Biochemist: The target is a putative anti-sigma factor antagonist from Terriglobia, with this sequence: MLMEISHTEIAPATAVVTLTGKLMMGPESAQIVNLVDDLMQRGKRIIVFDMGGVTAIDSTGIGRFIYTYNKLAGAGGDMRMAGATGHVFQTFKVSLLDKVFRFFPSVEDAVSAA

The starting binder is a nanobody, numbered sequentially along its chain: QVQLQESGGGLVAAGGSLRLSCAASGNTSSIYATGWYRQAPGKERELVASISRDGSTDYADSVKGRFTISRDNAKNTVYLAMASLKPEDTAVYYCAALSIPLGPGFDPWRYIESYWGQGTQVTVSS

Modelled complex:
């Protein structure tokens, strides 16, 4: 299944990026980095990833979130992960990234967080 | 740039206790989290316990209430205190550290790095 990416921009500085499918090595997952760069150039500093539709993730997919985390942190922004459950969340947890990234049960919770 | 050395494993009777140590050296200020993992013969490696830079901890359900992870920052050492040991706890235990080297010369393309110890055997006899 191909990964699909969409986004919604929320004033003043928040974007929600919706990911569906498998976040694995390939041109589709590389688009995450390009989208993040574009959103930050447009002034977004809070990026919420809606992970509810993600069915699998590998080390390349995790690398996209490491890049995003580092870039937002350097700009005074915040990366938020919404809706990651099951084996997808466990992949982050086994790598200890649950200690670094912010995880929320829902997009609504992530958007309203301080 | 982080080296980890486990110690404290050995043979212990069921119901007994052991304390494992994970001593870190090198660029220890970059460590964001440390985890204890175990691998029994024929099984996948599993995360047993973790401790973050801010002191928060997590445990696998199978060890909750029996194992305690802690950290001594002055010694750059993370401990796993294991009590009420069962034969099912028999495994090679590994520590791993998650490192994020942030600071001057920050590069968003750098991956978060994991460093692993060599492992220490814990054997629980009935």
């Amino acid at each position: 299944m191909l990964m699909e990416i969409s986004h919604t921009e929320i004033a003043p500085a928040t974007a929600v990026v919706t990911l569906t499918g498998k976040l694995m090595m390939g041109p589709e997952s590389a688009q995450i980095v390009n989208l993040v760069d574009d959103l930050m150039q447009r002034g977004k500093r809070i990026i919420v990833f809606d992970m509810g539709g993600v069915t699998a993730i590998d080390s390349t997919g995790i690398g996209r979130f490491i890049y995003t985390y580092n870039k937002l942190a350097g700009a005074g922004g915040d990366m938020r992960m919404a809706g990651a459950t099951g084996h997808v969340f466990q992949t982050f947890k086994v790598s200890l990234l649950d200690k670094v990234f912010r995880f929320f049960p829902s997009v609504e919770d992530a958007v309203s967080a301080a | 740039q982080v080296q980890l050395q486990e110690s404290g494993g050995g043979l212990v009777a069921a119901g007994g206790s052991l304390r494992l140590s994970c001593a870190a050296s090198g660029n220890t200020s970059s460590i964001y989290a440390t985890g204890w993992y175990r691998q029994a013969p024929g099984k996948e490696r599993e995360l047993v316990a973790s401790i973050s830079r801010d002191g928060s901890t997590d445990y696998a359900d199978s060890v909750k209430g029996r194992f305690t992870i802690s950290r001594d920052n002055a010694k750059n050492t993370v401990y796993l205190a294991m009590a009420s040991l069962k034969p099912e706890d028999t495994a090679v235990y590994y520590c791993a550290a998650l490192s994020i080297p942030l600071g001057p010369g920050f590069d968003p393309w750098r991956y978060i790095e994991s460093y692993w110890g060599q492992g220490t055997q814990v054997t629980v006899s009935s």

Structural biologist: All structures and outcomes here are computed predictions rather than measurements, so real binding may differ.

Biochemist: What does F106R+W109S+I112S do to the starting design?

Structural biologist: It ranks about the same, so the starting design remains the parent. In the binder's CDR3, F106 rests against target N70, W109 against target V33 and Y67, and I112 against target I66 and L97. Of the replacements, only S112 keeps even a faint contact, with I66. That suggests these hydrophobic contacts are dispensable in the starting pose.

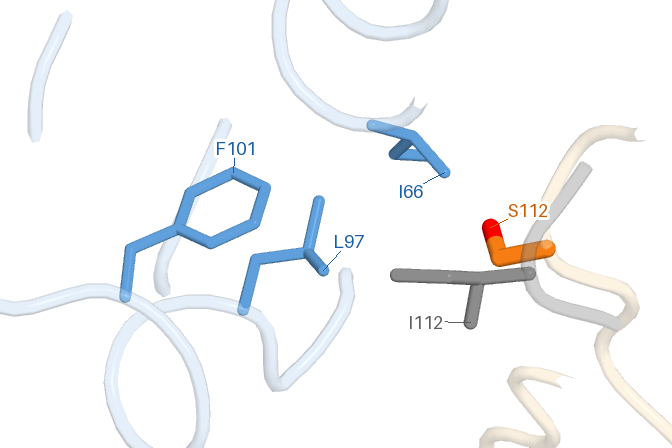
I112S is shown near target I66, L97 and F101, with the old side chain gray, the new one orange and target residues blue. Throughout, dashed lines are the polar contacts of just the one model drawn; the text counts only contacts that most of the models share.

Biochemist: How about Y32W+D58Y+F106H?

Structural biologist: That variant ranks far lower. In the parent, Y32 in CDR1 lies against target V100, D58 in CDR2 sits near the like-charged target D98, and F106 meets target N70. With all three changed, the model cannot place the binder reliably. Any relief of charge repulsion is apparently outweighed, but no single mutation can take the blame.

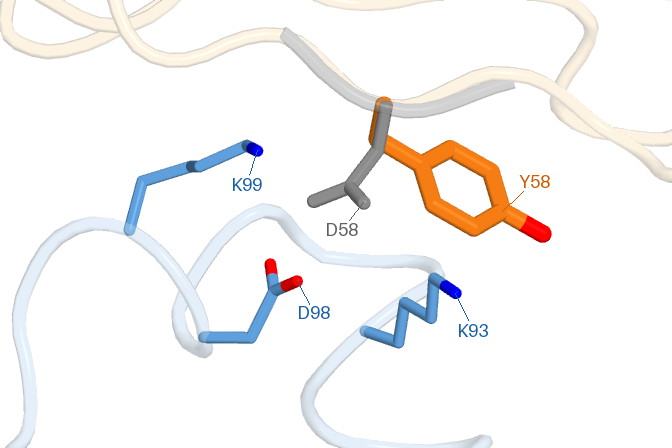
D58Y is overlaid on the parent's pose beside target K93, D98 and K99.

Biochemist: And S52F alone?

Structural biologist: It is predicted to diminish binding sharply. The small CDR2 serine sits against target K99, and with phenylalanine there is no dependable binding pose. The likely reason is that a large, rigid ring has no room so close to that lysine.

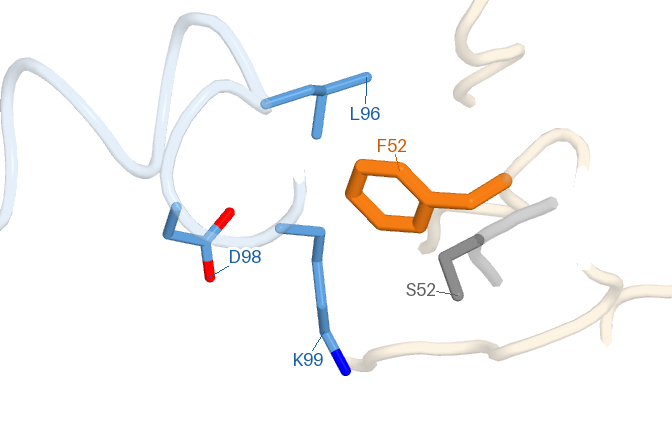
S52F is shown with target L96, D98 and K99.

Biochemist: What happens with G35A+P108F+I112L?

Structural biologist: The modelled interface deteriorates badly. The parent's G35, in CDR1, grazes target L96, while its P108 contacts target Y67 and K71 and its I112 contacts target I66 and L97. The variant's placement is too uncertain to read new contacts from. Extra bulk at binder position 35 or 108 could be responsible, though the three effects cannot be separated.

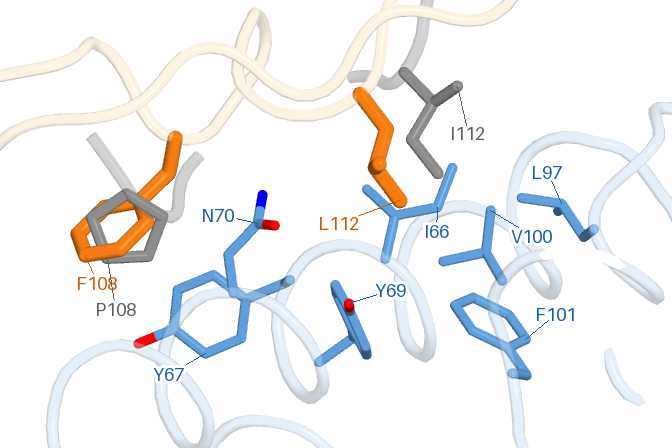
I112L and P108F appear among target residues including I66, Y67, N70 and L97.

Biochemist: What about Y32D?

Structural biologist: It ranks higher and becomes the parent. Aspartate keeps the contact that tyrosine makes with target V100, so an aromatic ring seems unnecessary at this CDR1 site. Elsewhere, binder I100 gains a contact with target Y69, and binder I112 loses its contact with target L97. The smaller residue may let CDR3 settle differently, although the contacts do not clearly explain the gain.

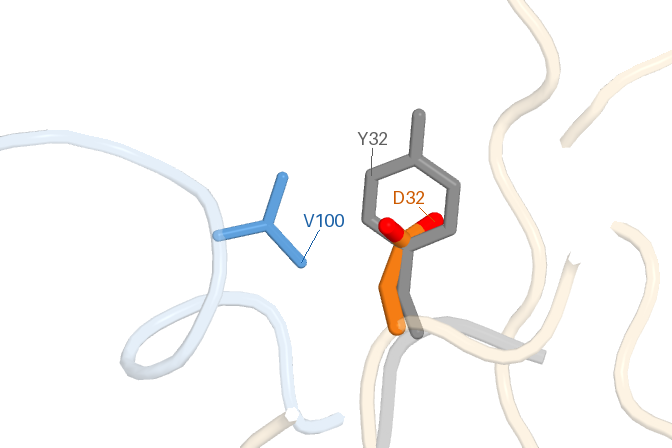
Y32D is shown beside target V100.

Biochemist: On that parent, what does T57V do?

Structural biologist: By the model, it is less likely to bind, so threonine stays. Either residue at this CDR2 position only brushes target K99, and binder I112 regains target L97. Those contacts do not account for the decline. Valine replaces a hydroxyl with a methyl group, so perhaps this spot prefers a polar side chain.

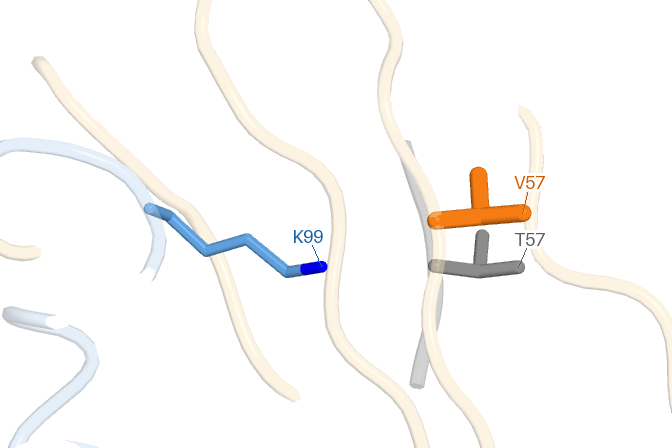
T57V is shown next to target K99.

Biochemist: How does P101Y+F106K+I112R fare?

Structural biologist: This CDR3 combination is predicted to boost binding, and it joins Y32D in the parent. Where binder P101 merely skims target N70, Y101 forms a backbone hydrogen bond to it. Binder K106 lightly touches target Y67, whereas F106 has no stable partner by this stage. Binder R112 keeps isoleucine's contact with target I66, plausibly through its long aliphatic stem, and binder Y111 now leans on target N70. The credit belongs to the set as a whole.

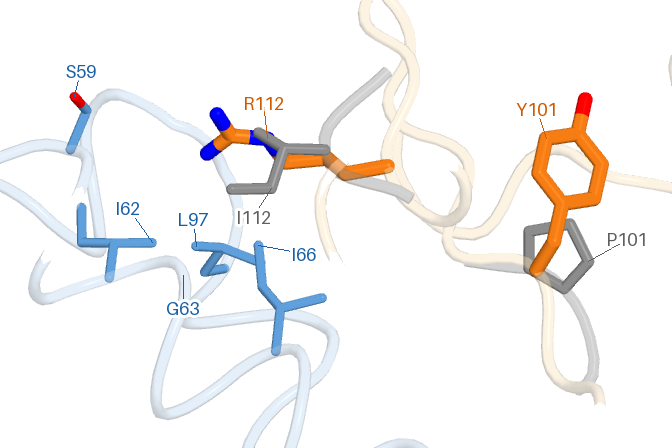
I112R and P101Y are shown with target S59, I62, G63, I66 and L97.

Biochemist: What is the result of S50Q?

Structural biologist: It ranks far below the parent. Binder S50 lies directly against target K99, and glutamine leaves the model without a convincing arrangement of the two proteins. Both side chains are polar and uncharged, so added length is the more probable problem.

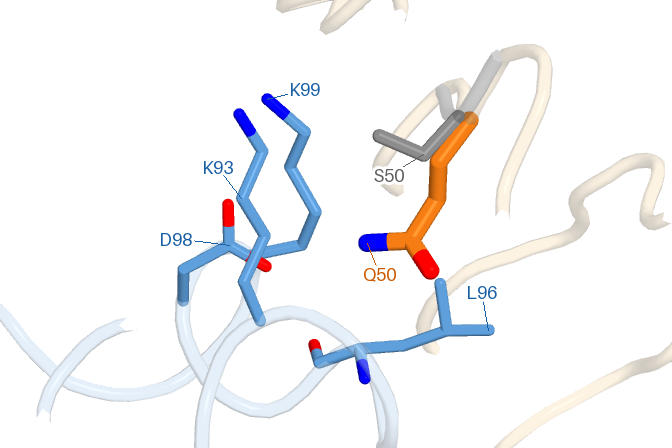
S50Q is superimposed on the parent's pose near target K93, L96, D98 and K99.

Biochemist: And G35D?

Structural biologist: Binding becomes much less likely, by the model. The binder's glycine just reaches target L96, and no reliable pose emerges with aspartate. I infer that it pushes both bulk and charge toward a hydrophobic leucine, where a carboxylate would lose water without gaining a partner.

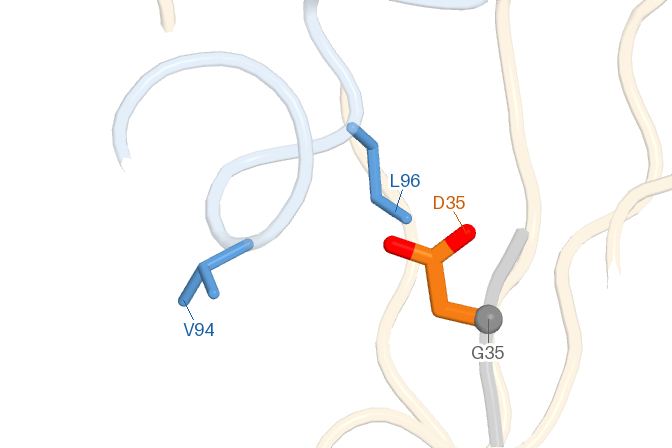
G35D is laid onto the parent's pose beside target V94 and L96.

Biochemist: What comes of D32Y+A33Y+G35Y?

Structural biologist: A large drop in rank. In the parent's CDR1, D32 now only grazes target V100, A33 nestles against target L96 and K99, and G35 lightly meets L96. The three tyrosines give no trustworthy pose. One undoes a favorable mutation, and the other two probably crowd the target's leucine, but their shares are unknown.

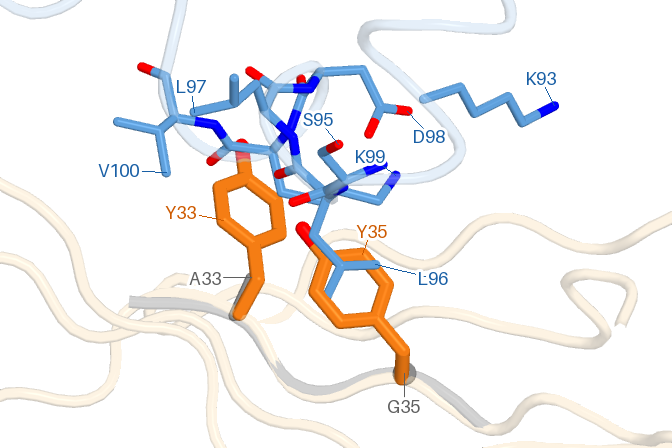
A33Y and G35Y are overlaid on the parent's pose among target residues including L96, K99 and V100.

Biochemist: Does Y101W change anything?

Structural biologist: The ranking hardly moves, and the parent keeps tyrosine. The backbone hydrogen bond from binder Y101 to target N70 gives way to a glancing contact from W101. Since losing it costs nothing evident, that bond is unlikely to be the whole explanation for the earlier CDR3 gain.

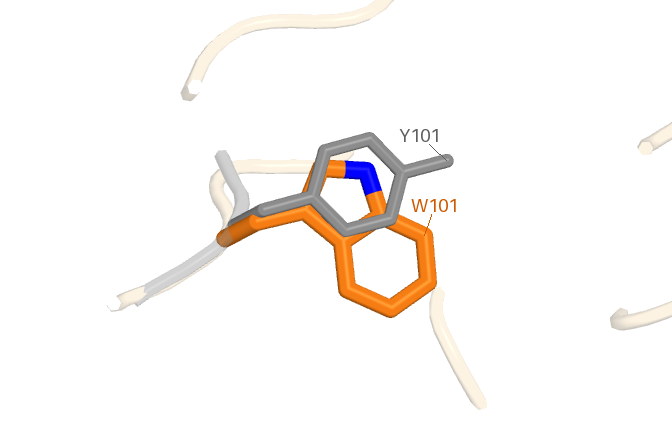
Y101W is shown with no target residue near enough to draw.

Biochemist: What about Y111R?

Structural biologist: Predicted binding is essentially unchanged, so the mutation is not kept. The CDR3 tyrosine rests on target N70, while arginine makes only a marginal contact with target I66. This position seems to tolerate trading a ring for a flexible, charged chain.

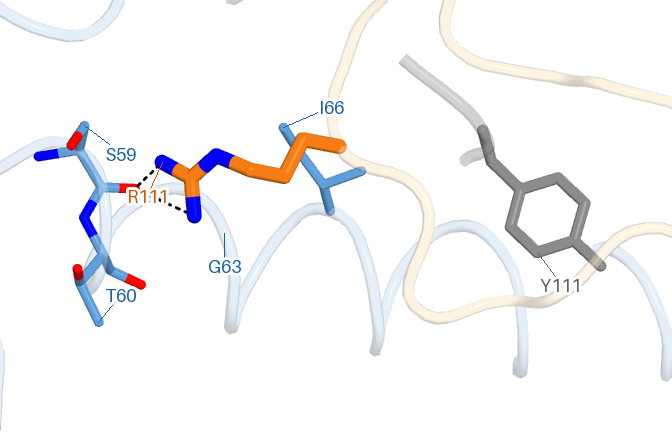
Y111R is shown near target S59, T60, G63 and I66, with the parent laid onto the variant's pose.

Biochemist: How does A96W turn out?

Structural biologist: The modelled interface deteriorates severely. Binder A96, at the base of CDR3, is just within reach of target L96. Tryptophan contacts target K99 instead, and the pose shifts. Binder D32 gains a hydrogen bond to target Y69 and packing against both Y69 and target V100. However, binder A33 loses target L96, binder Y37 loses its hydrogen bond to the backbone of target V94, and binder L47 loses target K93. The new contacts apparently cannot replace the fit around that leucine.

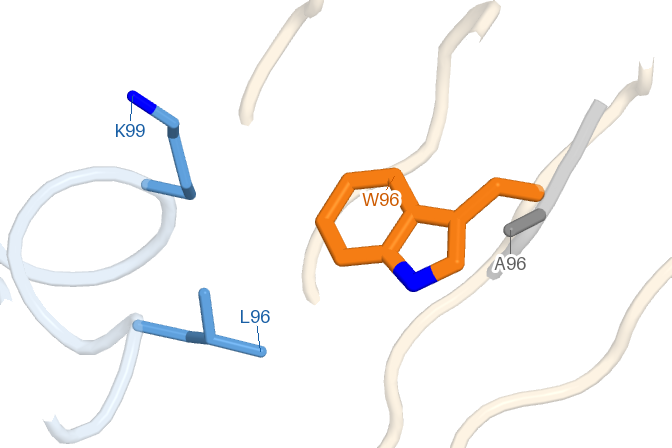
A96W appears with target L96 and K99, with the parent superimposed on the variant's pose.

Biochemist: And G103S?

Structural biologist: It ranks level with the parent, which stays as it is. Neither glycine nor serine at this CDR3 position touches the target consistently. Binder W109 picks up contacts with target V33 and R64, a reminder that extra contacts need not bring a better prediction.

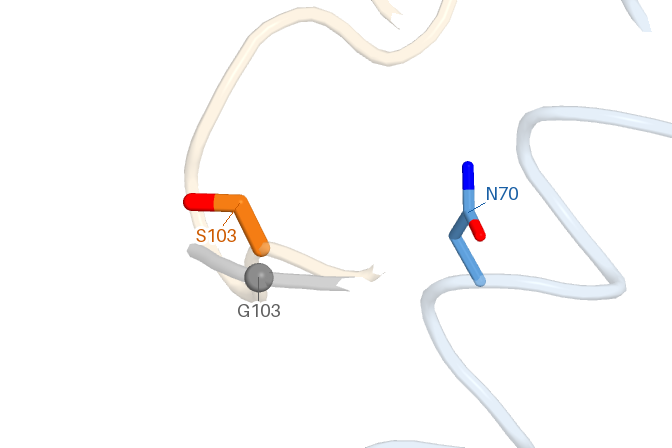
G103S is shown with target N70.

Biochemist: What does G35P do?

Structural biologist: It is predicted to diminish binding greatly. In place of glycine's light touch on target L96, there is no well-defined complex. Proline is uncharged, so charge cannot be the only hazard here. It adds bulk, restricts the backbone and removes an amide hydrogen. A need for glycine's small size or backbone freedom would fit this result and the alanine, aspartate and tyrosine variants too.

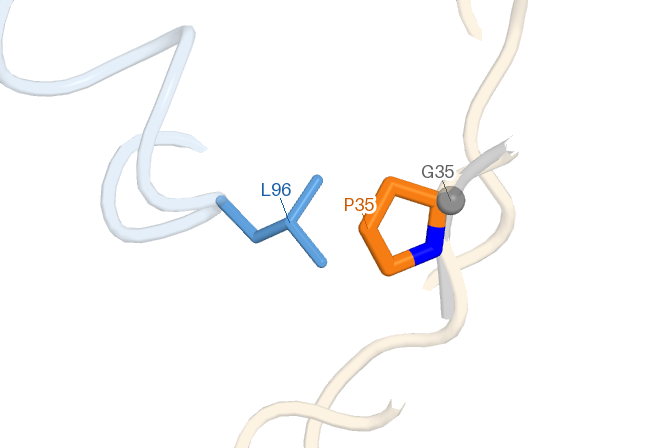
G35P is placed on the parent's pose next to target L96.

Biochemist: How about D58Q+I100K+L102T?

Structural biologist: That variant is far less likely to bind, by the model. In this parent, D58 forms a salt bridge with target K93, despite being near target D98. In CDR3, I100 lies against target Y69 and V100, and L102 against target N70. The mutations remove the bridging charge and make both hydrophobic side chains polar, and no credible pose remains. Any of these changes could matter.

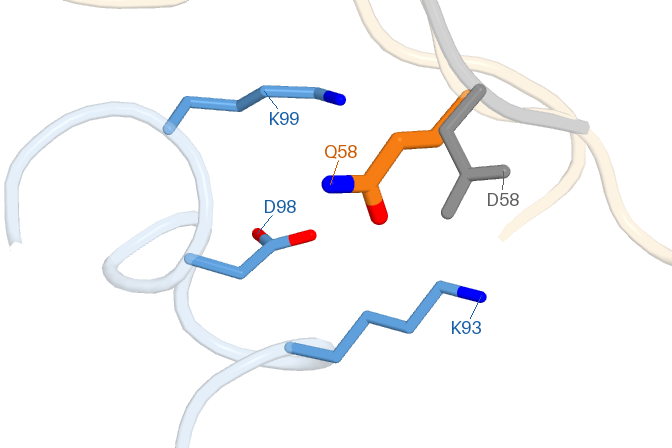
D58Q is overlaid on the parent's pose with target K93, D98 and K99.

Biochemist: What is the prediction for S50E?

Structural biologist: It ranks much lower. Binder S50 contacts target K99, so glutamate might seem to offer a salt bridge, yet the model cannot settle on a pose. Repulsion from target D98 may contribute, but neutral glutamine also fares badly, making lack of space the simpler explanation.

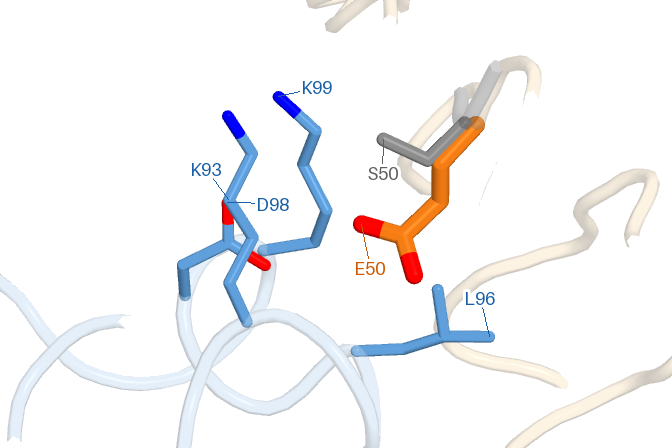
S50E is laid onto the parent's pose beside target K93, L96, D98 and K99.

Biochemist: And S52G?

Structural biologist: The modelled interface improves, and the mutation is kept. The binder's serine presses against target K99, whereas glycine only brushes it. Together with the phenylalanine result, this suggests that the lysine benefits from more room, although greater flexibility in CDR2 could also help.

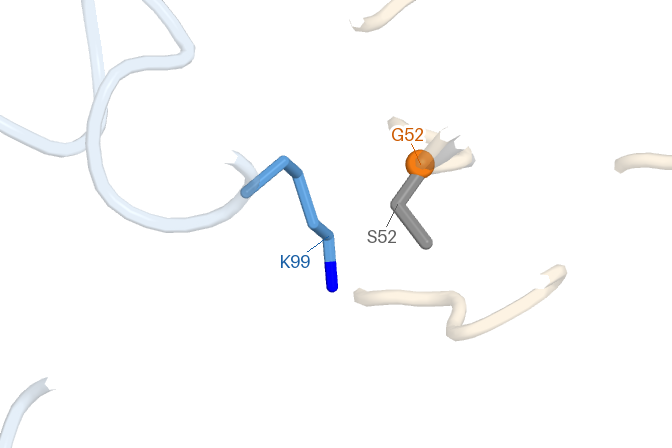
S52G is shown beside target K99.

Biochemist: Which design comes out best overall?

Structural biologist: The one carrying Y32D+S52G+P101Y+F106K+I112R. It ranks far higher than the start, with moderate confidence in its predicted interface. Its sequence is: QVQLQESGGGLVAAGGSLRLSCAASGNTSSIDATGWYRQAPGKERELVASIGRDGSTDYADSVKGRFTISRDNAKNTVYLAMASLKPEDTAVYYCAALSIYLGPGKDPWRYRESYWGQGTQVTVSS

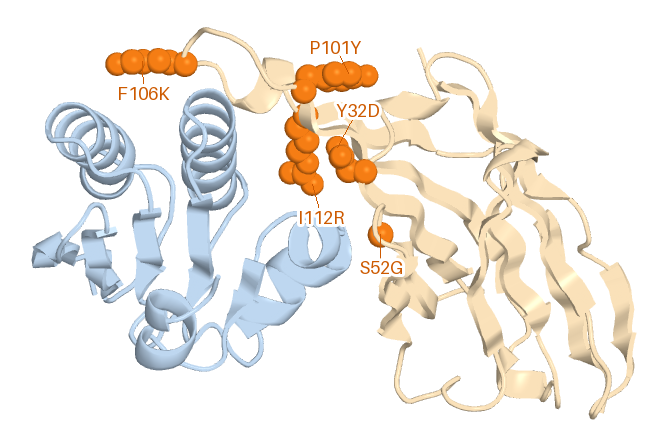
The whole final complex shows the target in pale blue and the binder in pale orange, with side chains that differ from the start as orange spheres.

Biochemist: So what does this target want from a binder?

Structural biologist: The predictions favor a close hydrophobic fit around the target's loop residue L96, supplied by binder A33, L47 and L98. Polar contacts flank it: the framework's Y37 hydrogen bonds to the backbone of target V94, and binder D58 pairs with target K93.

CDR3 covers the neighboring helical surface. Its hydrophobic I100 meets target Y69 and V100, and its L102 meets target Y69, N70 and A73. Binder P108 lies on target G63, I66 and Y67, while binder R112 combines packing on I66 with a hydrogen bond to target S95. These roles come from the modelled structure, since no variant isolates them. Binder positions 101, 103, 106, 109 and 111 appear more forgiving.

Above all, the predictions favor small binder residues facing target L96 and K99: glycine at 35 and 52, serine at 50 and alanine at 96. They also prefer aspartate to tyrosine at binder position 32, and threonine to valine at 57. What they most consistently disfavor is added bulk against that leucine and lysine, even when the new side chain offers a complementary charge.